User: An isoleucine on a surface loop sits at the heart of this site, on a thioredoxin-like fold domain-containing protein from an Actinomycetota bacterium. The binder is a 92-residue minibinder.

Target sequence: MQIQFLYFDGCPAWQGGLENLKQALKQSNLSEDFETVKIETDDEAKKHHFIGSPTIRVDGEDIDPAAQGQTISRKGCRIYKTPEGIKGEPTVQMITEVIKKKL

Starting binder: RTFREKLKNFFLSLAEYARKQGYYEIYDYLSSMNDSQFRSLYDLMSRYMPGLADVDLEGLSESELDVVLRHLVFLYKNDPDFYEEFMKIVNQ

Here is the predicted structure of the unmutated complex.
């Protein structure tokens, strides 16, 4: 299982997203080792197909099904529709649900 | 309600929340926009905020408006390309 965390440090929510990823891995009894990619330019965003900060990928697939069909790659911020309402980062539950499907 | 009405109500709610939070410049711009400007701004924000297009604009709580406002304010202050496009909408 390969996990990537991609972020643009100008978006305020990336730190909460990182903490939620760490918590999801801990709850799943997985290593908290994952690739972290800092996006600093639009060219980097295009190369990584980065659609906004933070992005979490499991085996190359975005953890949020709503990301399917997104074609714009820019250094920017992302909105997550969660059971708790709109947030700037995915919840622990969103991450663990994808991890469980891969285990 | 039509999408036009939902969009207007969304931006007016966002403007009032901006005023409450002390973002008076954003409040002034949003409260002065017509429906064409609101649509242009929504399209701009949707390009810079992936996921916004999936949000039901009706009935957002203050905590949800805060997420959108903080992203808007950040882009307005820190992204020159966004700022330029935003000001084109303001001045159209």
């Amino acid at each position: 299982m390969q996990i990537q965390f991609l972020y643009f440090d100008g978006c305020p929510a990336w730190q909460g997203g990182l903490e939620n990823l760490k918590q999801a891995l801990k709850q799943s009894n997985l290593s908290e080792d994952f690739e972290t990619v800092k996006i600093e330019t639009d060219d980097e965003a295009k190369k990584h197909h980065f659609i906004g900060s933070p992005t979490i990928r499991v085996d190359g697939e975005d953890i949020d099904p709503a990301a399917q069909g997104q074609t714009i790659s820019r250094k920017g911020c992302r909105i997550y529709k969660t059971p708790e309402g709109i947030k700037g980062e995915p919840t622990v539950q969103m991450i663990t649900e994808v991890i469980k499907k891969k285990l | 309600r039509t999408f036009r009405e939902k969009l207007k109500n969304f931006f007016l709610s966002l403007a009032e929340y901006a005023r409450k939070q002390g973002y008076y410049e954003i409040y002034d711009y949003l409260s002065s926009m017509n429906d064409s400007q609101f649509r242009s701004l929504y399209d701009l924000m949707s390009r810079y905020m992936p996921g916004l297009a999936d949000v039901d604009l009706e009935g957002l709580s203050e905590s949800e408006l805060d997420v959108v406002l903080r992203h808007l304010v950040f882009l307005y202050k820190n992204d020159p390309d966004f700022y330029e496009e935003f000001m084109k909408i303001v001045n159209q």

How do they meet?

Model: That isoleucine, the target's Ile79, touches the binder's Met49, Pro50, Leu52 and His71. The binder's fifth helix also reaches the target's Phe8, Cys77, Ile86 and Lys87. Every structure and outcome here is a model's prediction, with no laboratory measurement behind it. Each candidate carries one replacement in the binder and is compared with the parent, the best design so far.

User: What does Arg1 to Pro do, at the binder's tip?

Model: Predicted binding is unchanged. Neither residue makes steady contact with the target, and the starting design remains the parent.

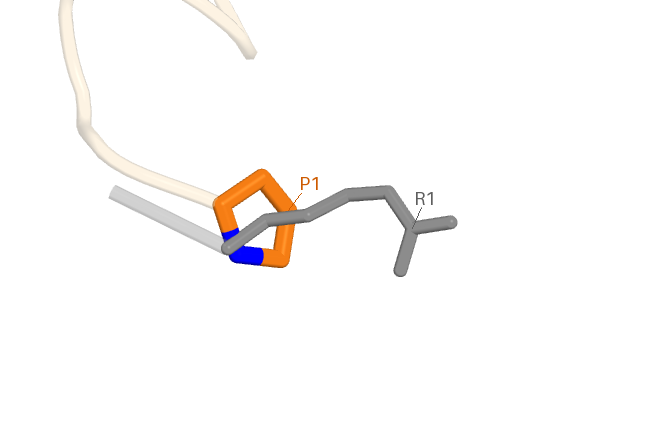
Arg1 to Pro, with the old side chain gray and the new one orange; target residues, blue in these close-ups, are too distant to appear. Here and below, any dashes link polar atoms that lie close in one sampled model; the text counts only contacts that most of the models share.

User: And Asp81 to Glu, in the sixth helix?

Model: It is predicted to be neutral. Both acids only graze the target's Arg74, so the extra length adds no firm contact.

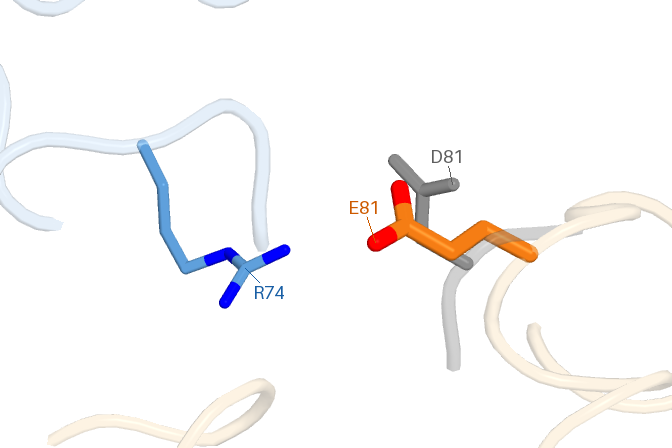
Asp81 to Glu, with the target's Arg74.

User: What about Phe74 to Ala, in the fifth helix?

Model: The candidate ranks far higher and becomes the parent. Phenylalanine rests against the target's Phe8, whereas alanine just brushes Gly10 and Pro12. Elsewhere, the binder's Tyr48 gains a backbone-to-backbone hydrogen bond with the target's Cys77, Leu75 meets that cysteine, and Pro50 meets the target's Arg78. Removing the ring probably lets the binder settle more snugly.

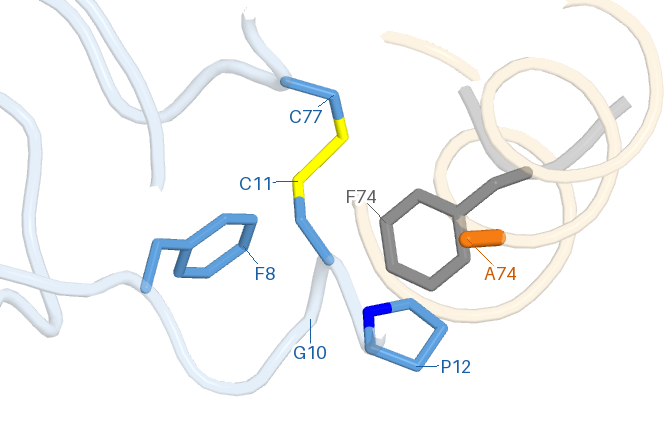
Phe74 to Ala, with the target's Phe8, Gly10, Pro12 and Cys77.

User: How does Tyr48 to Trp fare, in the third helix?

Model: The modelled interaction gets weaker. Tryptophan keeps the backbone bond to the target's Cys77 and still lies against Arg74, but loses tyrosine's hydrogen bond to that arginine. Despite gains elsewhere, the binder's Pro50 and His71 lose interactions with the target's Arg78, and Leu52 leaves Ile79. The larger ring may disturb its neighbors in this parent.

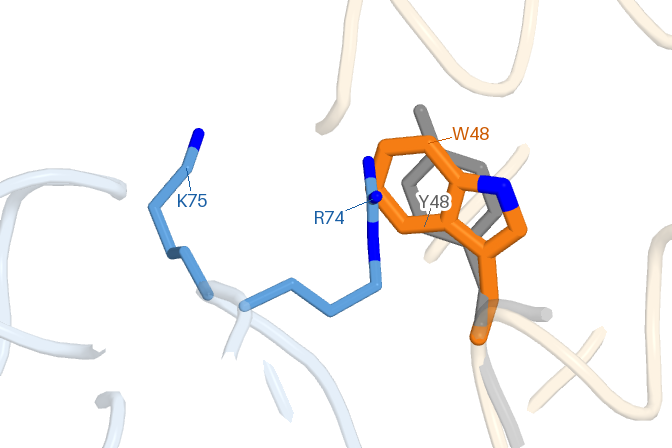
Tyr48 to Trp, with the target's Arg74 and Lys75.

User: Leu7 to Val, in the first helix?

Model: It ranks about level with the parent. Neither side chain steadily touches the target, and a salt bridge appearing between the binder's Asp79 and the target's Lys75 brings no net gain.

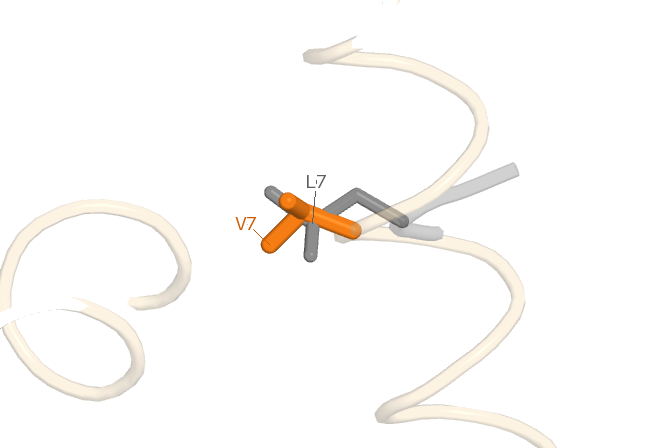
Leu7 to Val, with no target residue near enough to draw.

User: What happens with Asn78 to Arg, in the fifth helix?

Model: Predicted binding is reduced. Asparagine hydrogen-bonds to the backbone of the target's Gly10; arginine leans on Gly10 and bonds to Asp9's backbone instead. The binder's His71 gains the target's Pro12 but loses Arg78 and Ile79, suggesting that the long side chain unsettles the helix's position.

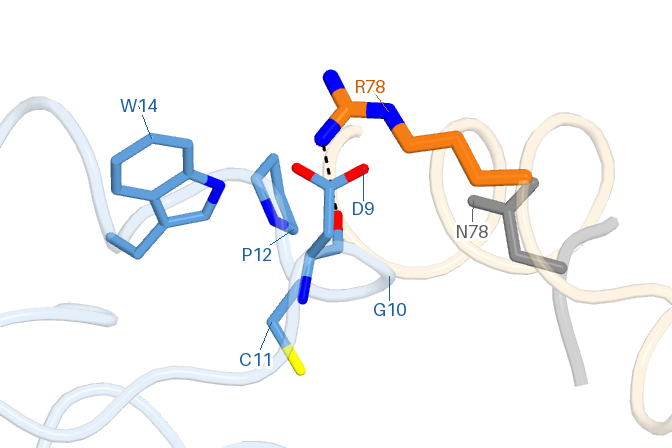
Asn78 to Arg, with the target's Asp9, Gly10, Pro12 and Trp14.

User: And Tyr48 to Phe?

Model: Predicted binding is unchanged, so tyrosine stays. Phenylalanine keeps the backbone bond to the target's Cys77 and the contact with Arg74, but cannot make the hydroxyl's hydrogen bond. That bond seems dispensable, so its loss alone is unlikely to explain the tryptophan result.

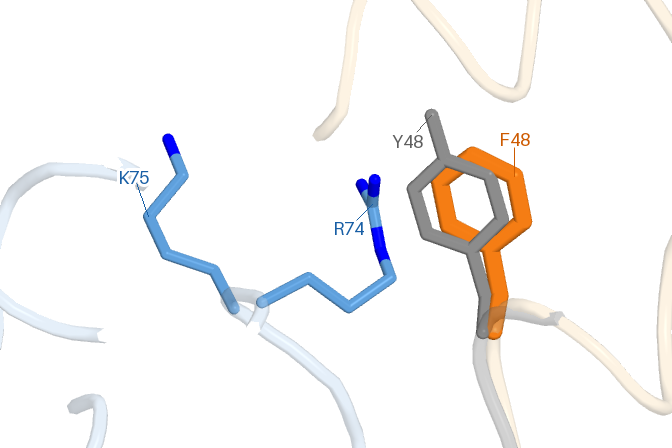
Tyr48 to Phe, with the target's Arg74 and Lys75.

User: What of Val67 to Ala, in the fifth helix?

Model: This candidate ranks far lower. Both residues touch the target's Lys87, so the contacts alone don't explain the drop. Valine's two methyl groups may fill space beside the lysine's hydrocarbon stem that alanine leaves empty.

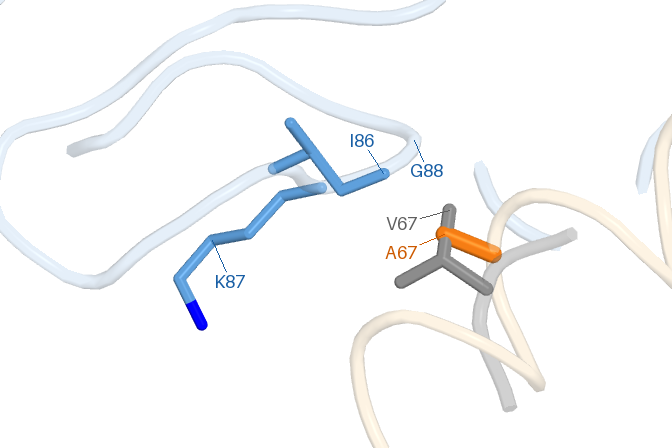
Val67 to Ala, with the target's Ile86, Lys87 and Gly88.

User: Asn78 to Asp?

Model: The replacement is predicted to be deleterious. The hydrogen bond to the target's Gly10 backbone disappears, leaving no steady contact, and the binder's His71 loses the target's Ile79. Aspartate is similar in size but lacks the amide hydrogen donor. Together with the arginine result, this suggests a need for a short donor.

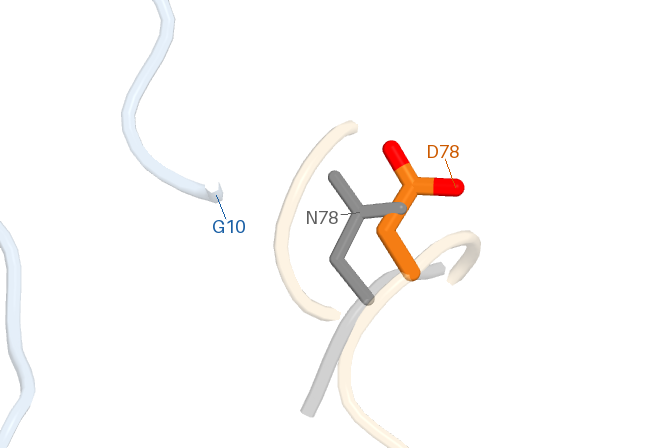
Asn78 to Asp, with the target's Gly10.

User: How about Leu75 to Phe, in the same helix?

Model: Predicted binding is improved, and this candidate becomes the parent, carrying Ala74 and Phe75. Both side chains touch the target's Cys77, but a flat aromatic ring may cover the sulfur better. The binder's Val55 gains the target's Ile79, and His71 gains Pro12. Meanwhile, Tyr48 stops resting on the target's Arg74, and Pro50 loses its Arg78 contact and its backbone bond to Ile79.

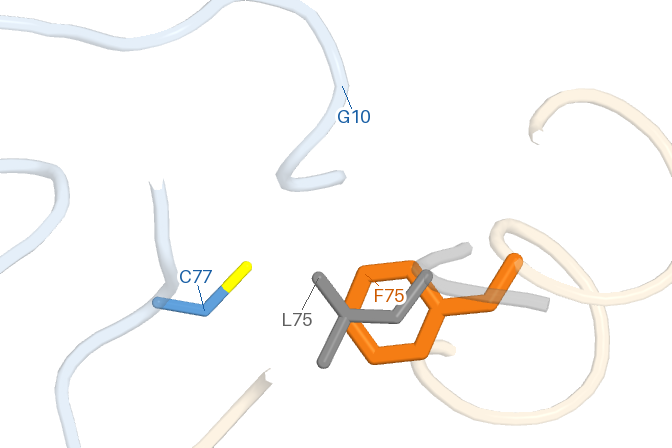
Leu75 to Phe, with the target's Gly10 and Cys77.

User: Then Phe75 to Met?

Model: Predicted binding is weaker. Methionine only skims the target's Cys77. The Tyr48 and Pro50 contacts return, but the binder's Met49 and Val55 lose the target's Ile79. Like leucine, this more flexible side chain seems a poorer match than the ring.

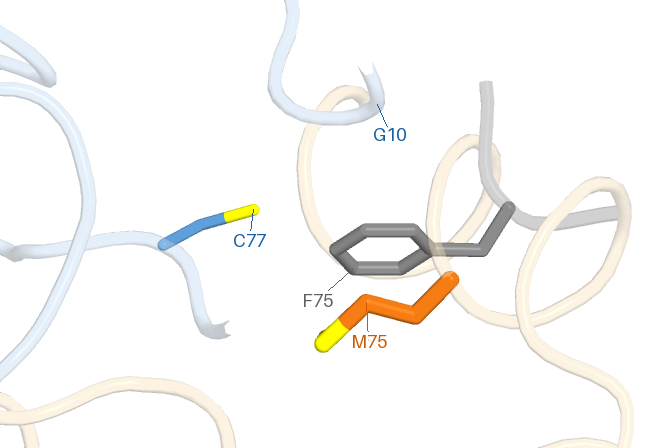
Phe75 to Met, with the target's Gly10 and Cys77.

User: What does Tyr48 to Trp do in this parent?

Model: Here it is predicted to be neutral. Both residues make only the backbone bond to the target's Cys77. With the side chain no longer resting on the target's Arg74, its size may matter less than before.

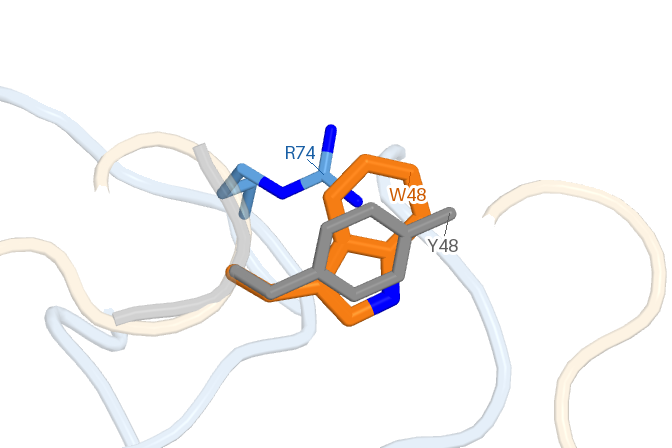
Tyr48 to Trp, with the target's Arg74.

User: Arg47 to Gln, next door?

Model: The ranking hardly moves, and the parent stays. Arginine grazes the target's Arg74, while glutamine makes a hydrogen bond to it involving the backbone. Removing a positive charge near another brings no evident benefit.

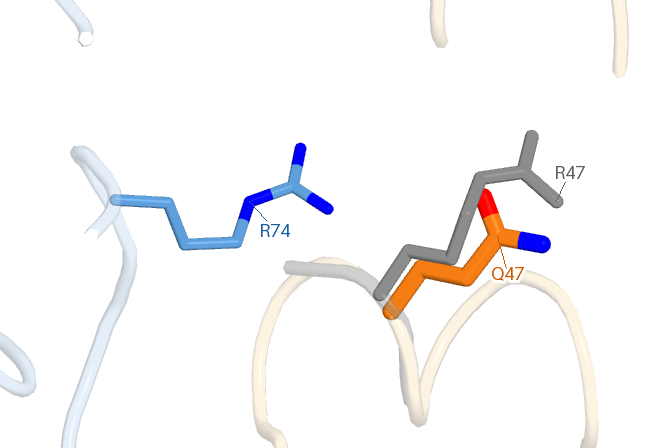
Arg47 to Gln, with the target's Arg74.

User: And Val55 to Trp, in the loop after the fourth helix?

Model: The modelled interaction gets much weaker. Tryptophan touches the target's Ile79 and Ile86, as valine does, but the binder shifts. Its Leu52, Asp54 and Glu64 lose interactions with the target's Ile79, Lys81 and Gly85, respectively. The space by the isoleucines is probably too small for the double ring.

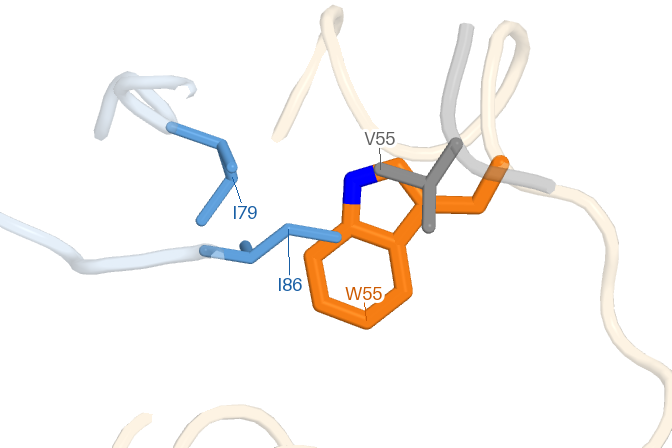
Val55 to Trp, with the target's Ile79 and Ile86.

User: Asp54 to Glu, in the fourth helix?

Model: Predicted binding is unchanged, and aspartate stays. Both residues make a hydrogen bond involving the backbone with the target's Lys81, which may explain why side-chain length matters little.

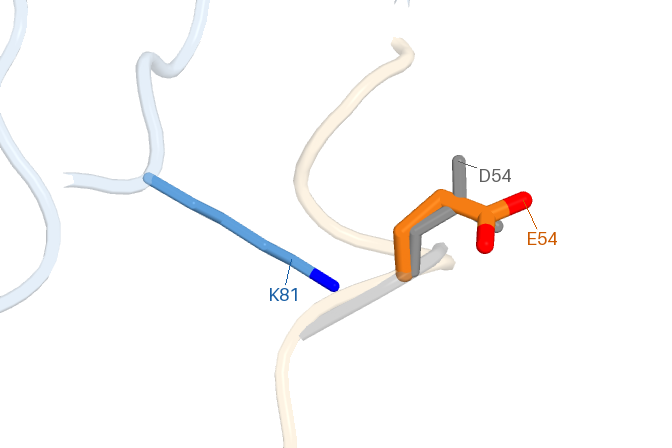
Asp54 to Glu, with the target's Lys81.

User: What about Arg47 to Leu?

Model: It ranks alongside the parent and is not carried forward. Leucine sits more firmly against the target's Arg74 than arginine does, yet charged, polar and nonpolar residues all fare alike here.

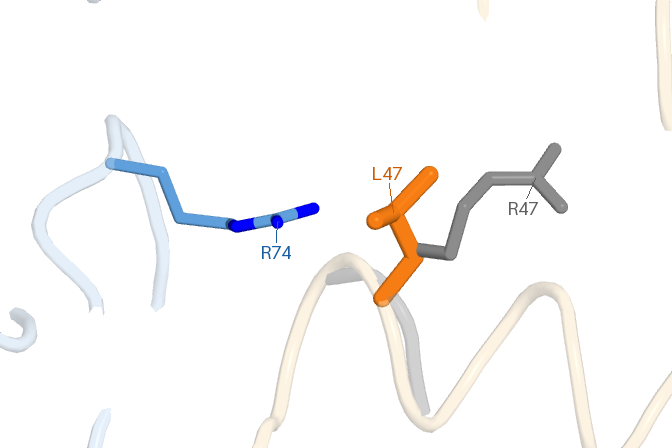
Arg47 to Leu, with the target's Arg74.

User: How does Gly51 to Glu fare, in the fourth helix?

Model: It ranks lower. Glycine only brushes the target's Ile79, while glutamate presses against it. The binder's His71 gains contacts, but Tyr48 loses its backbone bond to the target's Cys77, Val55 leaves Ile79, and Glu64 leaves Gly85. A charged side chain beside this nonpolar residue may push the surfaces out of register.

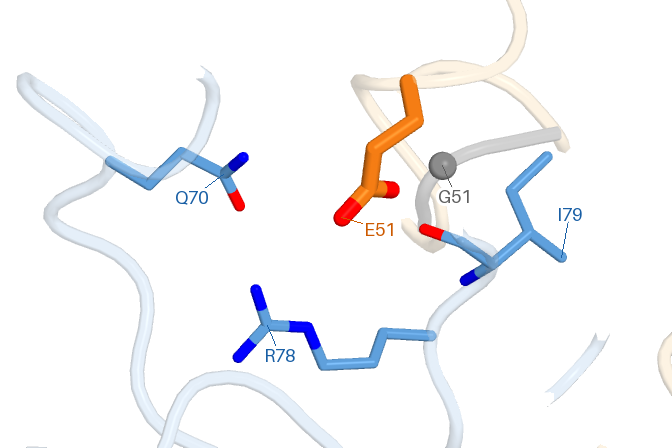
Gly51 to Glu, with the target's Gln70, Arg78 and Ile79.

User: Glu64 to Leu, in the fifth helix?

Model: Predicted binding is reduced. Glutamate touches the target's Gly85 and Ile86 and hydrogen-bonds to the latter's backbone; leucine keeps only the Ile86 contact. The binder's Ser63 takes over those interactions, apparently without compensating fully, and Val55 loses the target's Ile86.

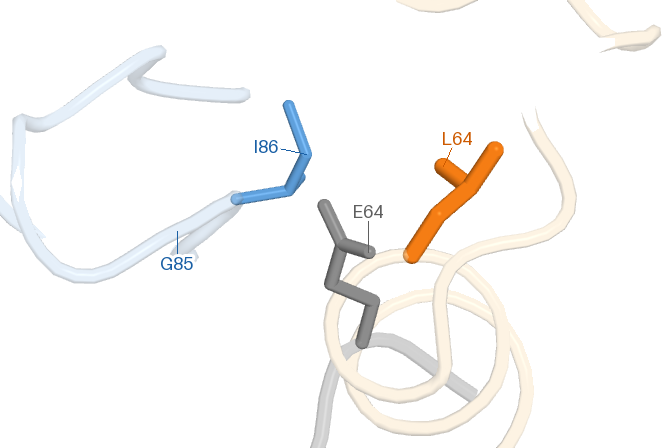
Glu64 to Leu, with the target's Gly85 and Ile86.

User: And Val67 to Asn?

Model: This is predicted to be deleterious. Asparagine still touches the target's Lys87, so again the contacts offer no explanation. Taken with alanine, it suggests that both bulk and nonpolar character matter here.

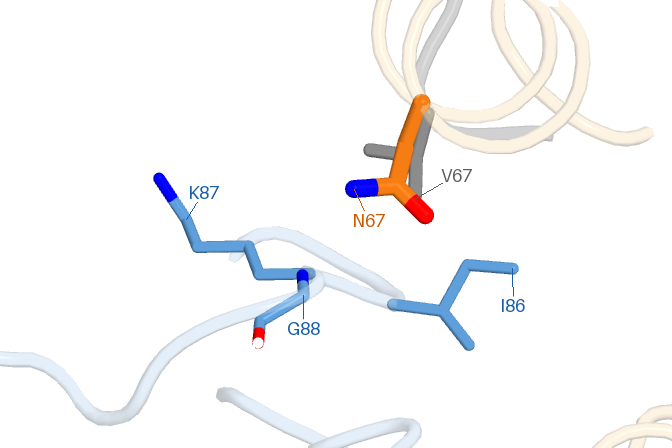
Val67 to Asn, with the target's Ile86, Lys87 and Gly88.

User: Which design is best overall?

Model: The one combining Phe74 to Ala and Leu75 to Phe. It ranks far higher than the start, and its interface is predicted with confidence.

Its sequence: RTFREKLKNFFLSLAEYARKQGYYEIYDYLSSMNDSQFRSLYDLMSRYMPGLADVDLEGLSESELDVVLRHLVAFYKNDPDFYEEFMKIVNQ

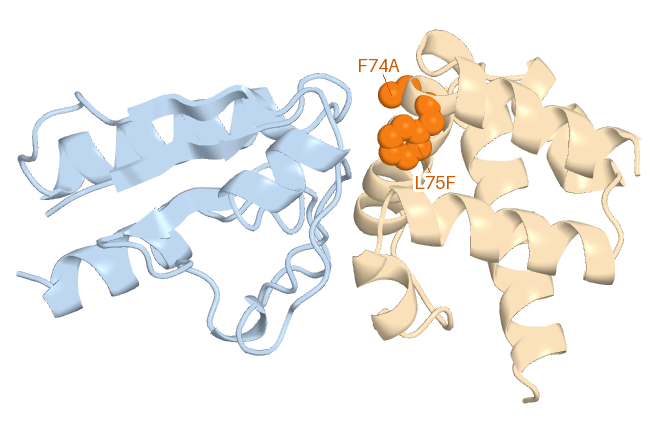
The final complex, with the target pale blue, the binder pale orange and the side chains that differ from the start as orange spheres.

User: What does this target want from a binder?

Model: The predictions favor a close fit against its loops. On the fifth helix, that means a small residue at 74 beside the target's Pro12, an aromatic ring at 75 against Cys77, and a branched nonpolar residue at 67 against Lys87. Asparagine at 78 and glutamate at 64 are preferred, probably for their hydrogen bonds to the target's backbone.

The binder's Met49, Leu52 and a compact Val55 cover the target's Ile79, while His71 meets Pro12 and Cys77, though of these only Val55 is varied. The binder's Tyr48 and Asp54 add hydrogen bonds involving the backbone and tolerate similar side chains, and position 47 is permissive.

The predictions argue against large rings at 55 or 74, glutamate at 51, a smaller or polar residue at 67, methionine at 75, leucine at 64, and arginine or aspartate at 78.